# Nanobody substitutions against a GyrI-like domain

A strand tryptophan, flanked by other aromatic side chains, marks this site on the GyrI-like small molecule binding domain-containing protein of Syntrophobacter fumaroxidans. All structures and binding effects described here come from computation, not experiment.

Target sequence: MEPAAGVLVTTIDFKKQHKDLYRPPAGWPVLVDVPAMVFLMADGRGDPTKTPEFARTVETLFGIAYSLKSTFKKAGTFPDFVVPPLECLWWTDDSSSFSFRDLHSWRWTLMIRQPEHVEPVMVAEARKQLMVKKKDRALPDVRLEACEEGPAVQALHVGAYCDEHRTIEKMHALMMENGWIARGKHHEIYLNDPRRTVPEKLKTILRQPISRNE

Starting nanobody: QVQLVESGGGSVQAGGSLRLSCVASGDILSIKIYGWFRQAPGKEREGVAALIYALFKTYYADSVKGRFTVSLDNAKNTVYLQMNSLKPEDTALYYCAAVRARHPFGSGSDDWEYWGQGTQVTVSA

Numbering is sequential along each chain, without an antibody scheme. The tryptophan is target W90, which the nanobody reaches with CDR2 and CDR3. Each mutant is built on and compared with the working design, the best one so far. Substitutions are always in the nanobody.

## Y53→W/H103→F

Y53 in CDR2 rests on target I168 and H172. H103 in CDR3 lies against target Y161 and hydrogen-bonds to E164 and E188. The mutant scores above the start and becomes the working design.

W53 extends to target H165 and E169, while F103 gives up the hydrogen bonds and only grazes Y161. Broader coverage of the helix may explain the predicted gain, but the two effects are not separated.

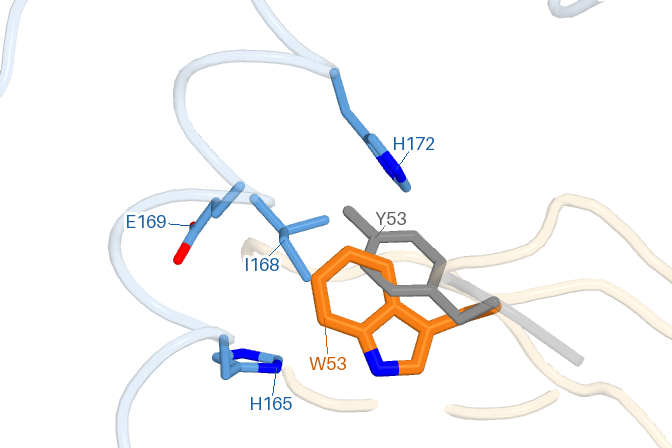
Y53→W beside target H165, I168, E169 and H172, with the old side chain gray, the new one orange and target residues blue. Dashes in these pictures mark polar contacts in a single prediction; the description keeps to bonds found in a majority of the models.

## S107→I

The backbone of CDR3 residue S107 hydrogen-bonds to target D47. Predicted binding is essentially unchanged, so serine stays. I107 meets target L103 and W106 instead, apparently an even trade of a polar contact for nonpolar ones.

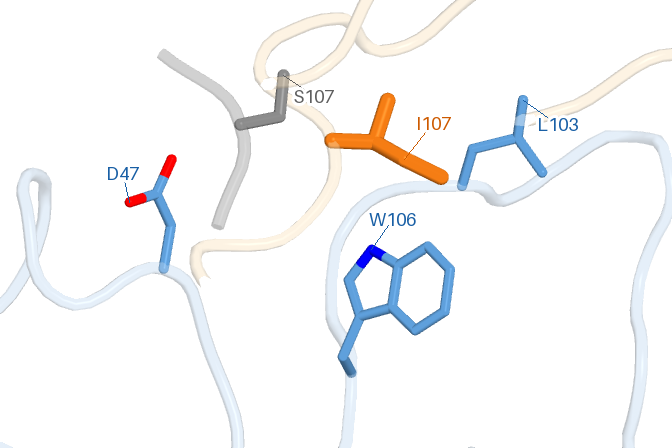
S107→I with target D47, L103 and W106.

## K57→Q

K57 in CDR2 forms a salt bridge with target D94. The substitution is computed to be favorable and is kept.

Q57 hydrogen-bonds to the backbone of target G184, and neighboring F56 shifts from target A182 toward I168 and M171. The neutral amide may let the loop settle better against the helix.

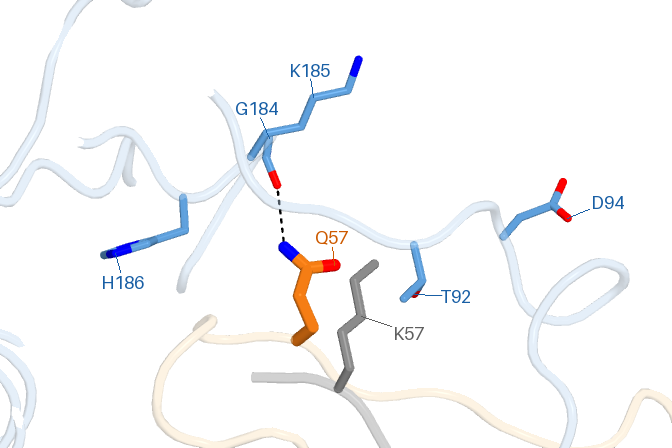
K57→Q among target T92, D94, G184, K185 and H186.

## I52→L/P104→L

I52 in CDR2 contacts target W106, and P104 in CDR3 sits on target W90. The pair scores level with the working design and is set aside.

L52 moves to target F98, and L104 adds E188, but nanobody F105 loses target W90. The contacts seem redistributed without net benefit.

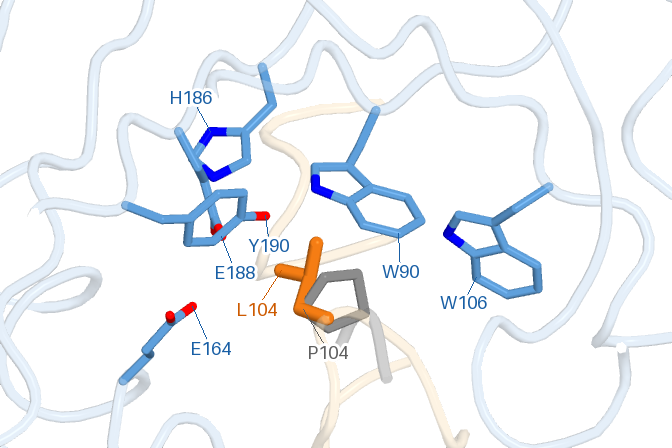
P104→L with target W90, W106, E164, H186, E188 and Y190.

## L55→T/S107→L

L55 in CDR2 nestles against target W90, W106 and H186, whereas S107 only skims target D47, T49 and K50. The result is a large predicted loss, and both substitutions are dropped.

The mutant cannot be placed reliably on the target. Since isoleucine is tolerated at 107, suspicion falls on T55, which is short and polar for such aromatic surroundings.

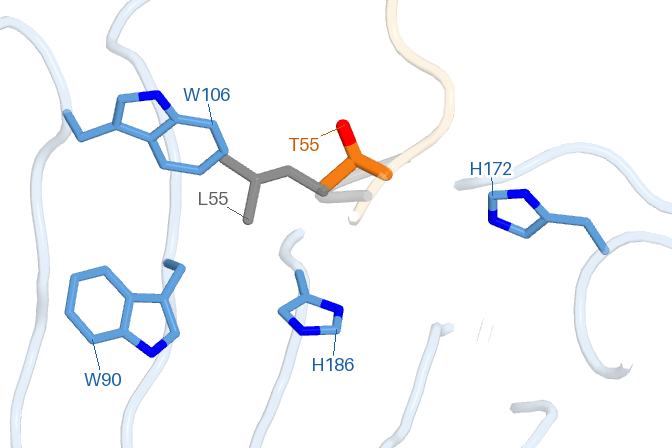
L55→T with target W90, W106, H172 and H186.

## S30→G

S30 in CDR1 has no consistent target contact. Glycine makes no appreciable difference to predicted binding and is not adopted here. G30 just brushes target H165, so this peripheral serine probably contributes little.

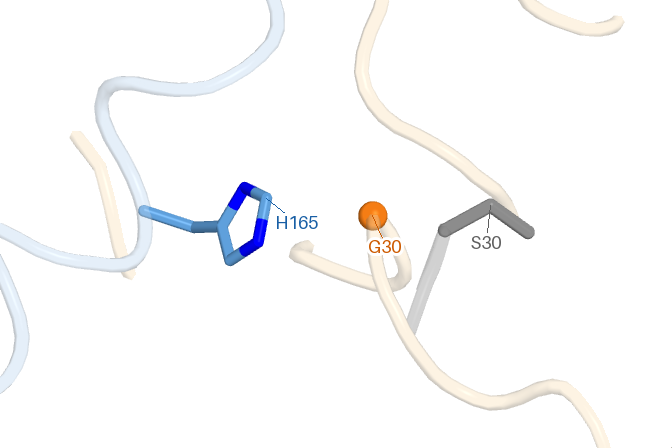
S30→G near target H165.

## A50→G/L55→G

In CDR2, A50 contacts target F98 and F100, and L55 lies against target W90, W106 and H186. This mutant scores far below the working design and is discarded.

No dependable binding geometry emerges. The glycines remove nonpolar surface and may loosen the loop. A second large predicted loss involving L55 implicates that leucine, though A50 may also matter.

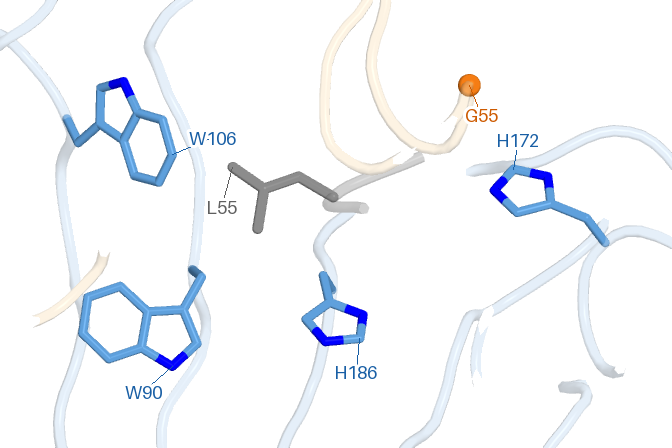
L55→G, laid onto the earlier design's pose, with target W90, W106, H172 and H186.

## G108→S

G108 in CDR3 makes a backbone hydrogen bond to target H104. The substitution is computed to be neutral, and glycine remains. S108 holds no lasting target contact, which suggests that the bond is dispensable.

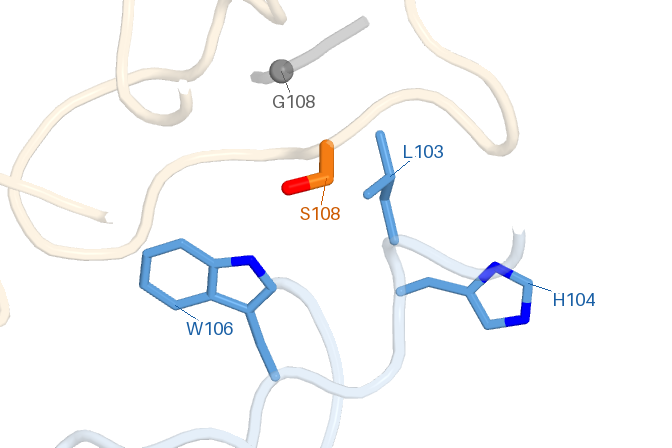
G108→S near target L103, H104 and W106.

## G106→A

CDR3 residue G106 lightly touches target D47 and T49. Alanine scores about the same and is not carried forward. A106 only skirts target D47, H104 and W106, so its methyl group seems to bury little.

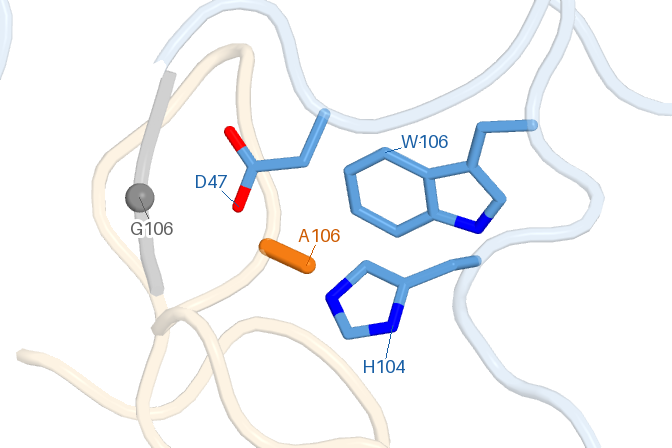
G106→A with target D47, H104 and W106.

## A54→I

A54 in CDR2 scarcely reaches target I168 and H186. Isoleucine is predicted to boost binding and joins the working design.

I54 presses against target H165 and I168, probably filling space that alanine leaves open. Nanobody Q57 now engages target W91 and the T92 backbone, while nanobody N74 loses target E169.

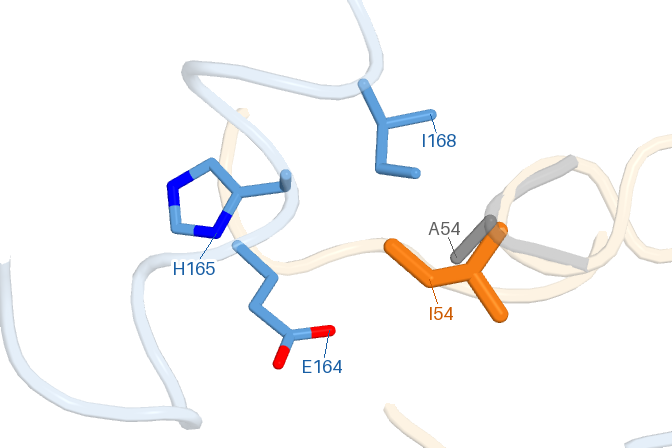
A54→I beside target E164, H165 and I168.

## W53→L/Y59→T

W53 covers target H165, I168, E169 and H172. Y59, also in CDR2, lies on target D94 and F98. Together the substitutions give a predicted gain, and both are kept.

L53 retains only target H172, and T59 only F98. Elsewhere, nanobody K32 bonds to the backbone of target C162, and nanobody R102 pairs with target D47. Smaller side chains may let the binder reseat, but local contacts alone do not explain the result.

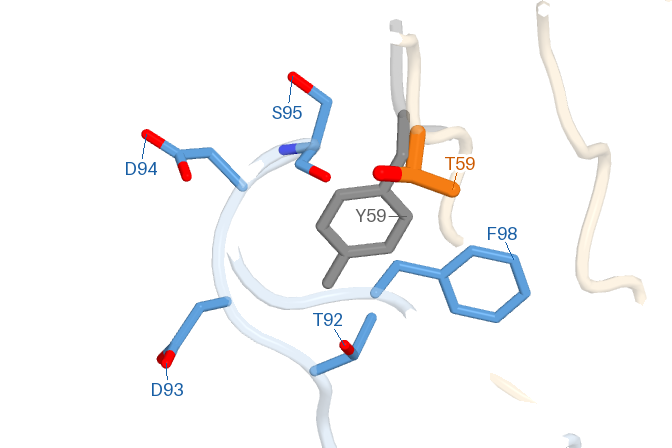
Y59→T with target T92, D93, D94, S95 and F98.

## F56→I/S109→L

F56 in CDR2 is surrounded by target I168, M171, H172, M175, H186 and Q208. S109 in CDR3 has only a glancing contact with target H104. The pair is computed to be strongly unfavorable and is dropped.

The modelled complex is too uncertain to show new contacts. Branched isoleucine may fit the ring's pocket poorly, although L109 could also be responsible.

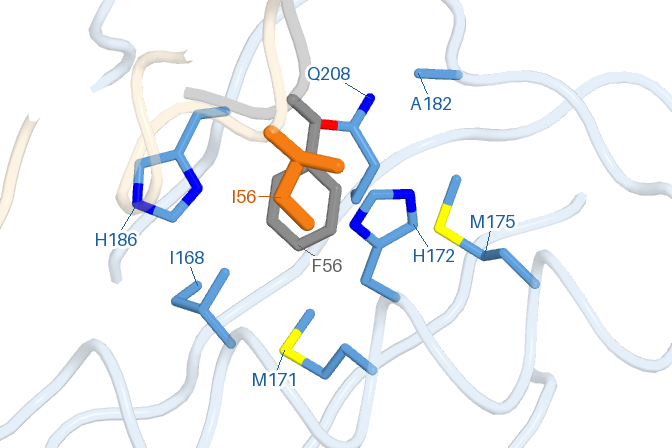
F56→I among target I168, M171, H172, M175, A182, H186 and Q208.

## S30→Y/R102→T

S30 sits at the fringe of target H165. R102 in CDR3 forms a salt bridge with target D47, hydrogen-bonds to T49 and lies along H104, despite the like charge of nearby K50. The mutant is predicted to diminish binding, so the working design stands.

Y30 gains packing on target H165 and a hydrogen bond to R166, but T102 contacts only target C162. Losing arginine's polar network plausibly outweighs what tyrosine adds.

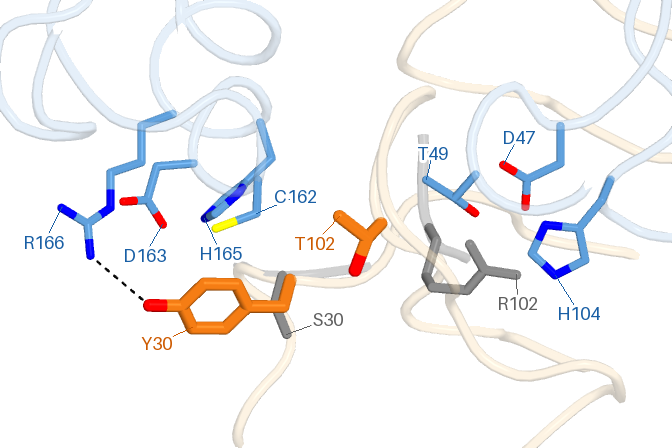
R102→T and S30→Y with target D47, T49, H104, C162, D163, H165 and R166.

## S30→G/L53→W

S30 is again marginal to target H165, and L53 contacts target H172 through packing and a backbone hydrogen bond. This mutant scores above the working design and replaces it.

G30 stays peripheral, while W53 recovers target H165, I168 and E169 and adds a hydrogen bond to H172. Because S30→G alone is neutral in an earlier background, tryptophan is the likelier contributor. That also hints that T59 accounts for the predicted gain of W53→L/Y59→T.

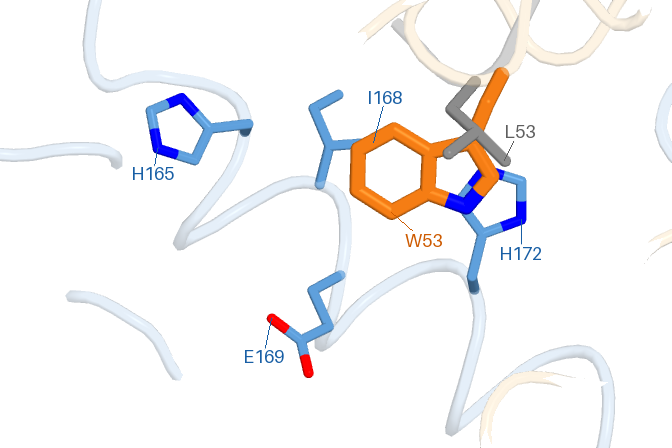
L53→W against target H165, I168, E169 and H172.

## F105→Y

F105 in CDR3 is tucked among target P48, F54, Y161 and Y190. Tyrosine brings a predicted loss and is not kept.

Y105 retains only target Y161, and nanobody K32 loses its bond to target C162. The hydroxyl probably displaces the ring from a snug, largely nonpolar pocket.

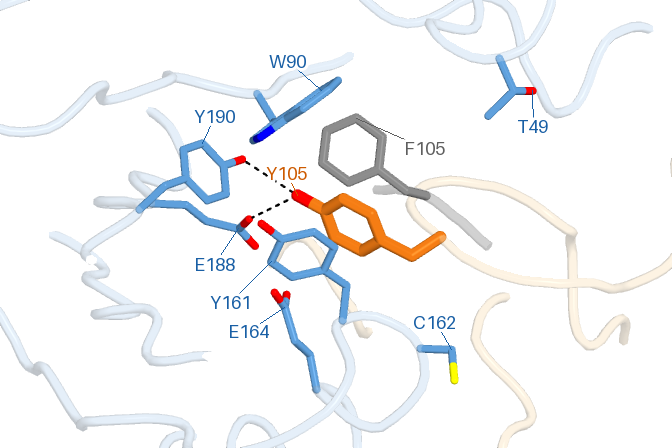
F105→Y with target T49, W90, Y161, C162, E164, E188 and Y190.

## F56→L/R102→K

F56 contacts target I168, M171, H172, M175 and Q208, while R102 engages target D47, T49, H104 and W106. The pair scores below the working design and is dropped.

L56 picks up target A182 but loses I168 and M171, and neighboring W53 loses its hydrogen bonds to target H172. K102 preserves the salt bridge with target D47 but not the bonds to T49 and W106. Either substitution could account for the predicted loss.

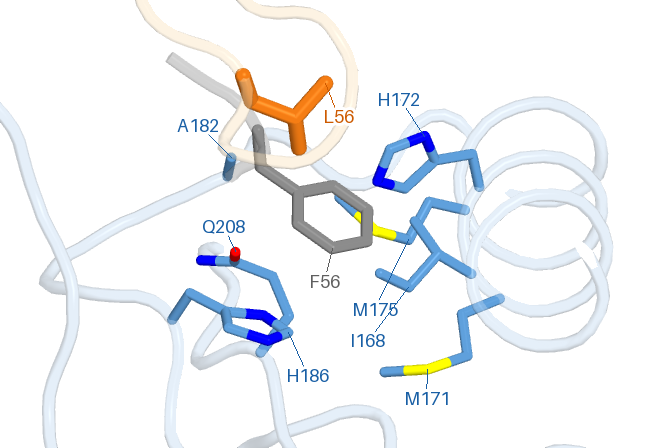
F56→L among target I168, M171, H172, M175, A182, H186 and Q208.

## The resulting design

The S30→G/L53→W mutant is the best overall. It carries S30→G/Y53→W/A54→I/K57→Q/Y59→T/H103→F relative to the start, scores far above it, and has a confidently predicted interface.

Final nanobody: QVQLVESGGGSVQAGGSLRLSCVASGDILGIKIYGWFRQAPGKEREGVAALIWILFQTTYADSVKGRFTVSLDNAKNTVYLQMNSLKPEDTALYYCAAVRARFPFGSGSDDWEYWGQGTQVTVSA

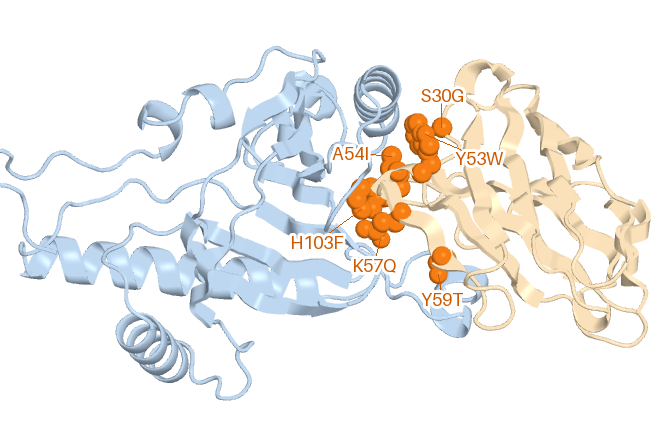
The final complex, with the target pale blue, the nanobody pale orange and side chains that differ from the start as orange spheres.

## What the target wants

The predictions favor a continuous hydrophobic face on CDR2. Nanobody W53 and I54 cover the target helix around H165 and I168, L55 meets target W90, W106 and H186, and F56 sits by target M171 and M175. The case for L55 and F56 rests on paired substitutions. Neutral glutamine is preferred to lysine at nanobody position 57, and threonine appears suitable at 59.

In CDR3, the predictions favor phenylalanine at 105 for the pocket by target F54 and Y190, and probably arginine at 102 for target D47 and T49. Nanobody F103 ends up against target W90 and W106, though its contribution is never isolated.

The changes to avoid, by these predictions, are shrinking nanobody L55, replacing the F56 ring with an aliphatic side chain, adding a hydroxyl to F105 and shortening R102. The single substitutions tried at nanobody positions 30 and 106–108 make little predicted difference.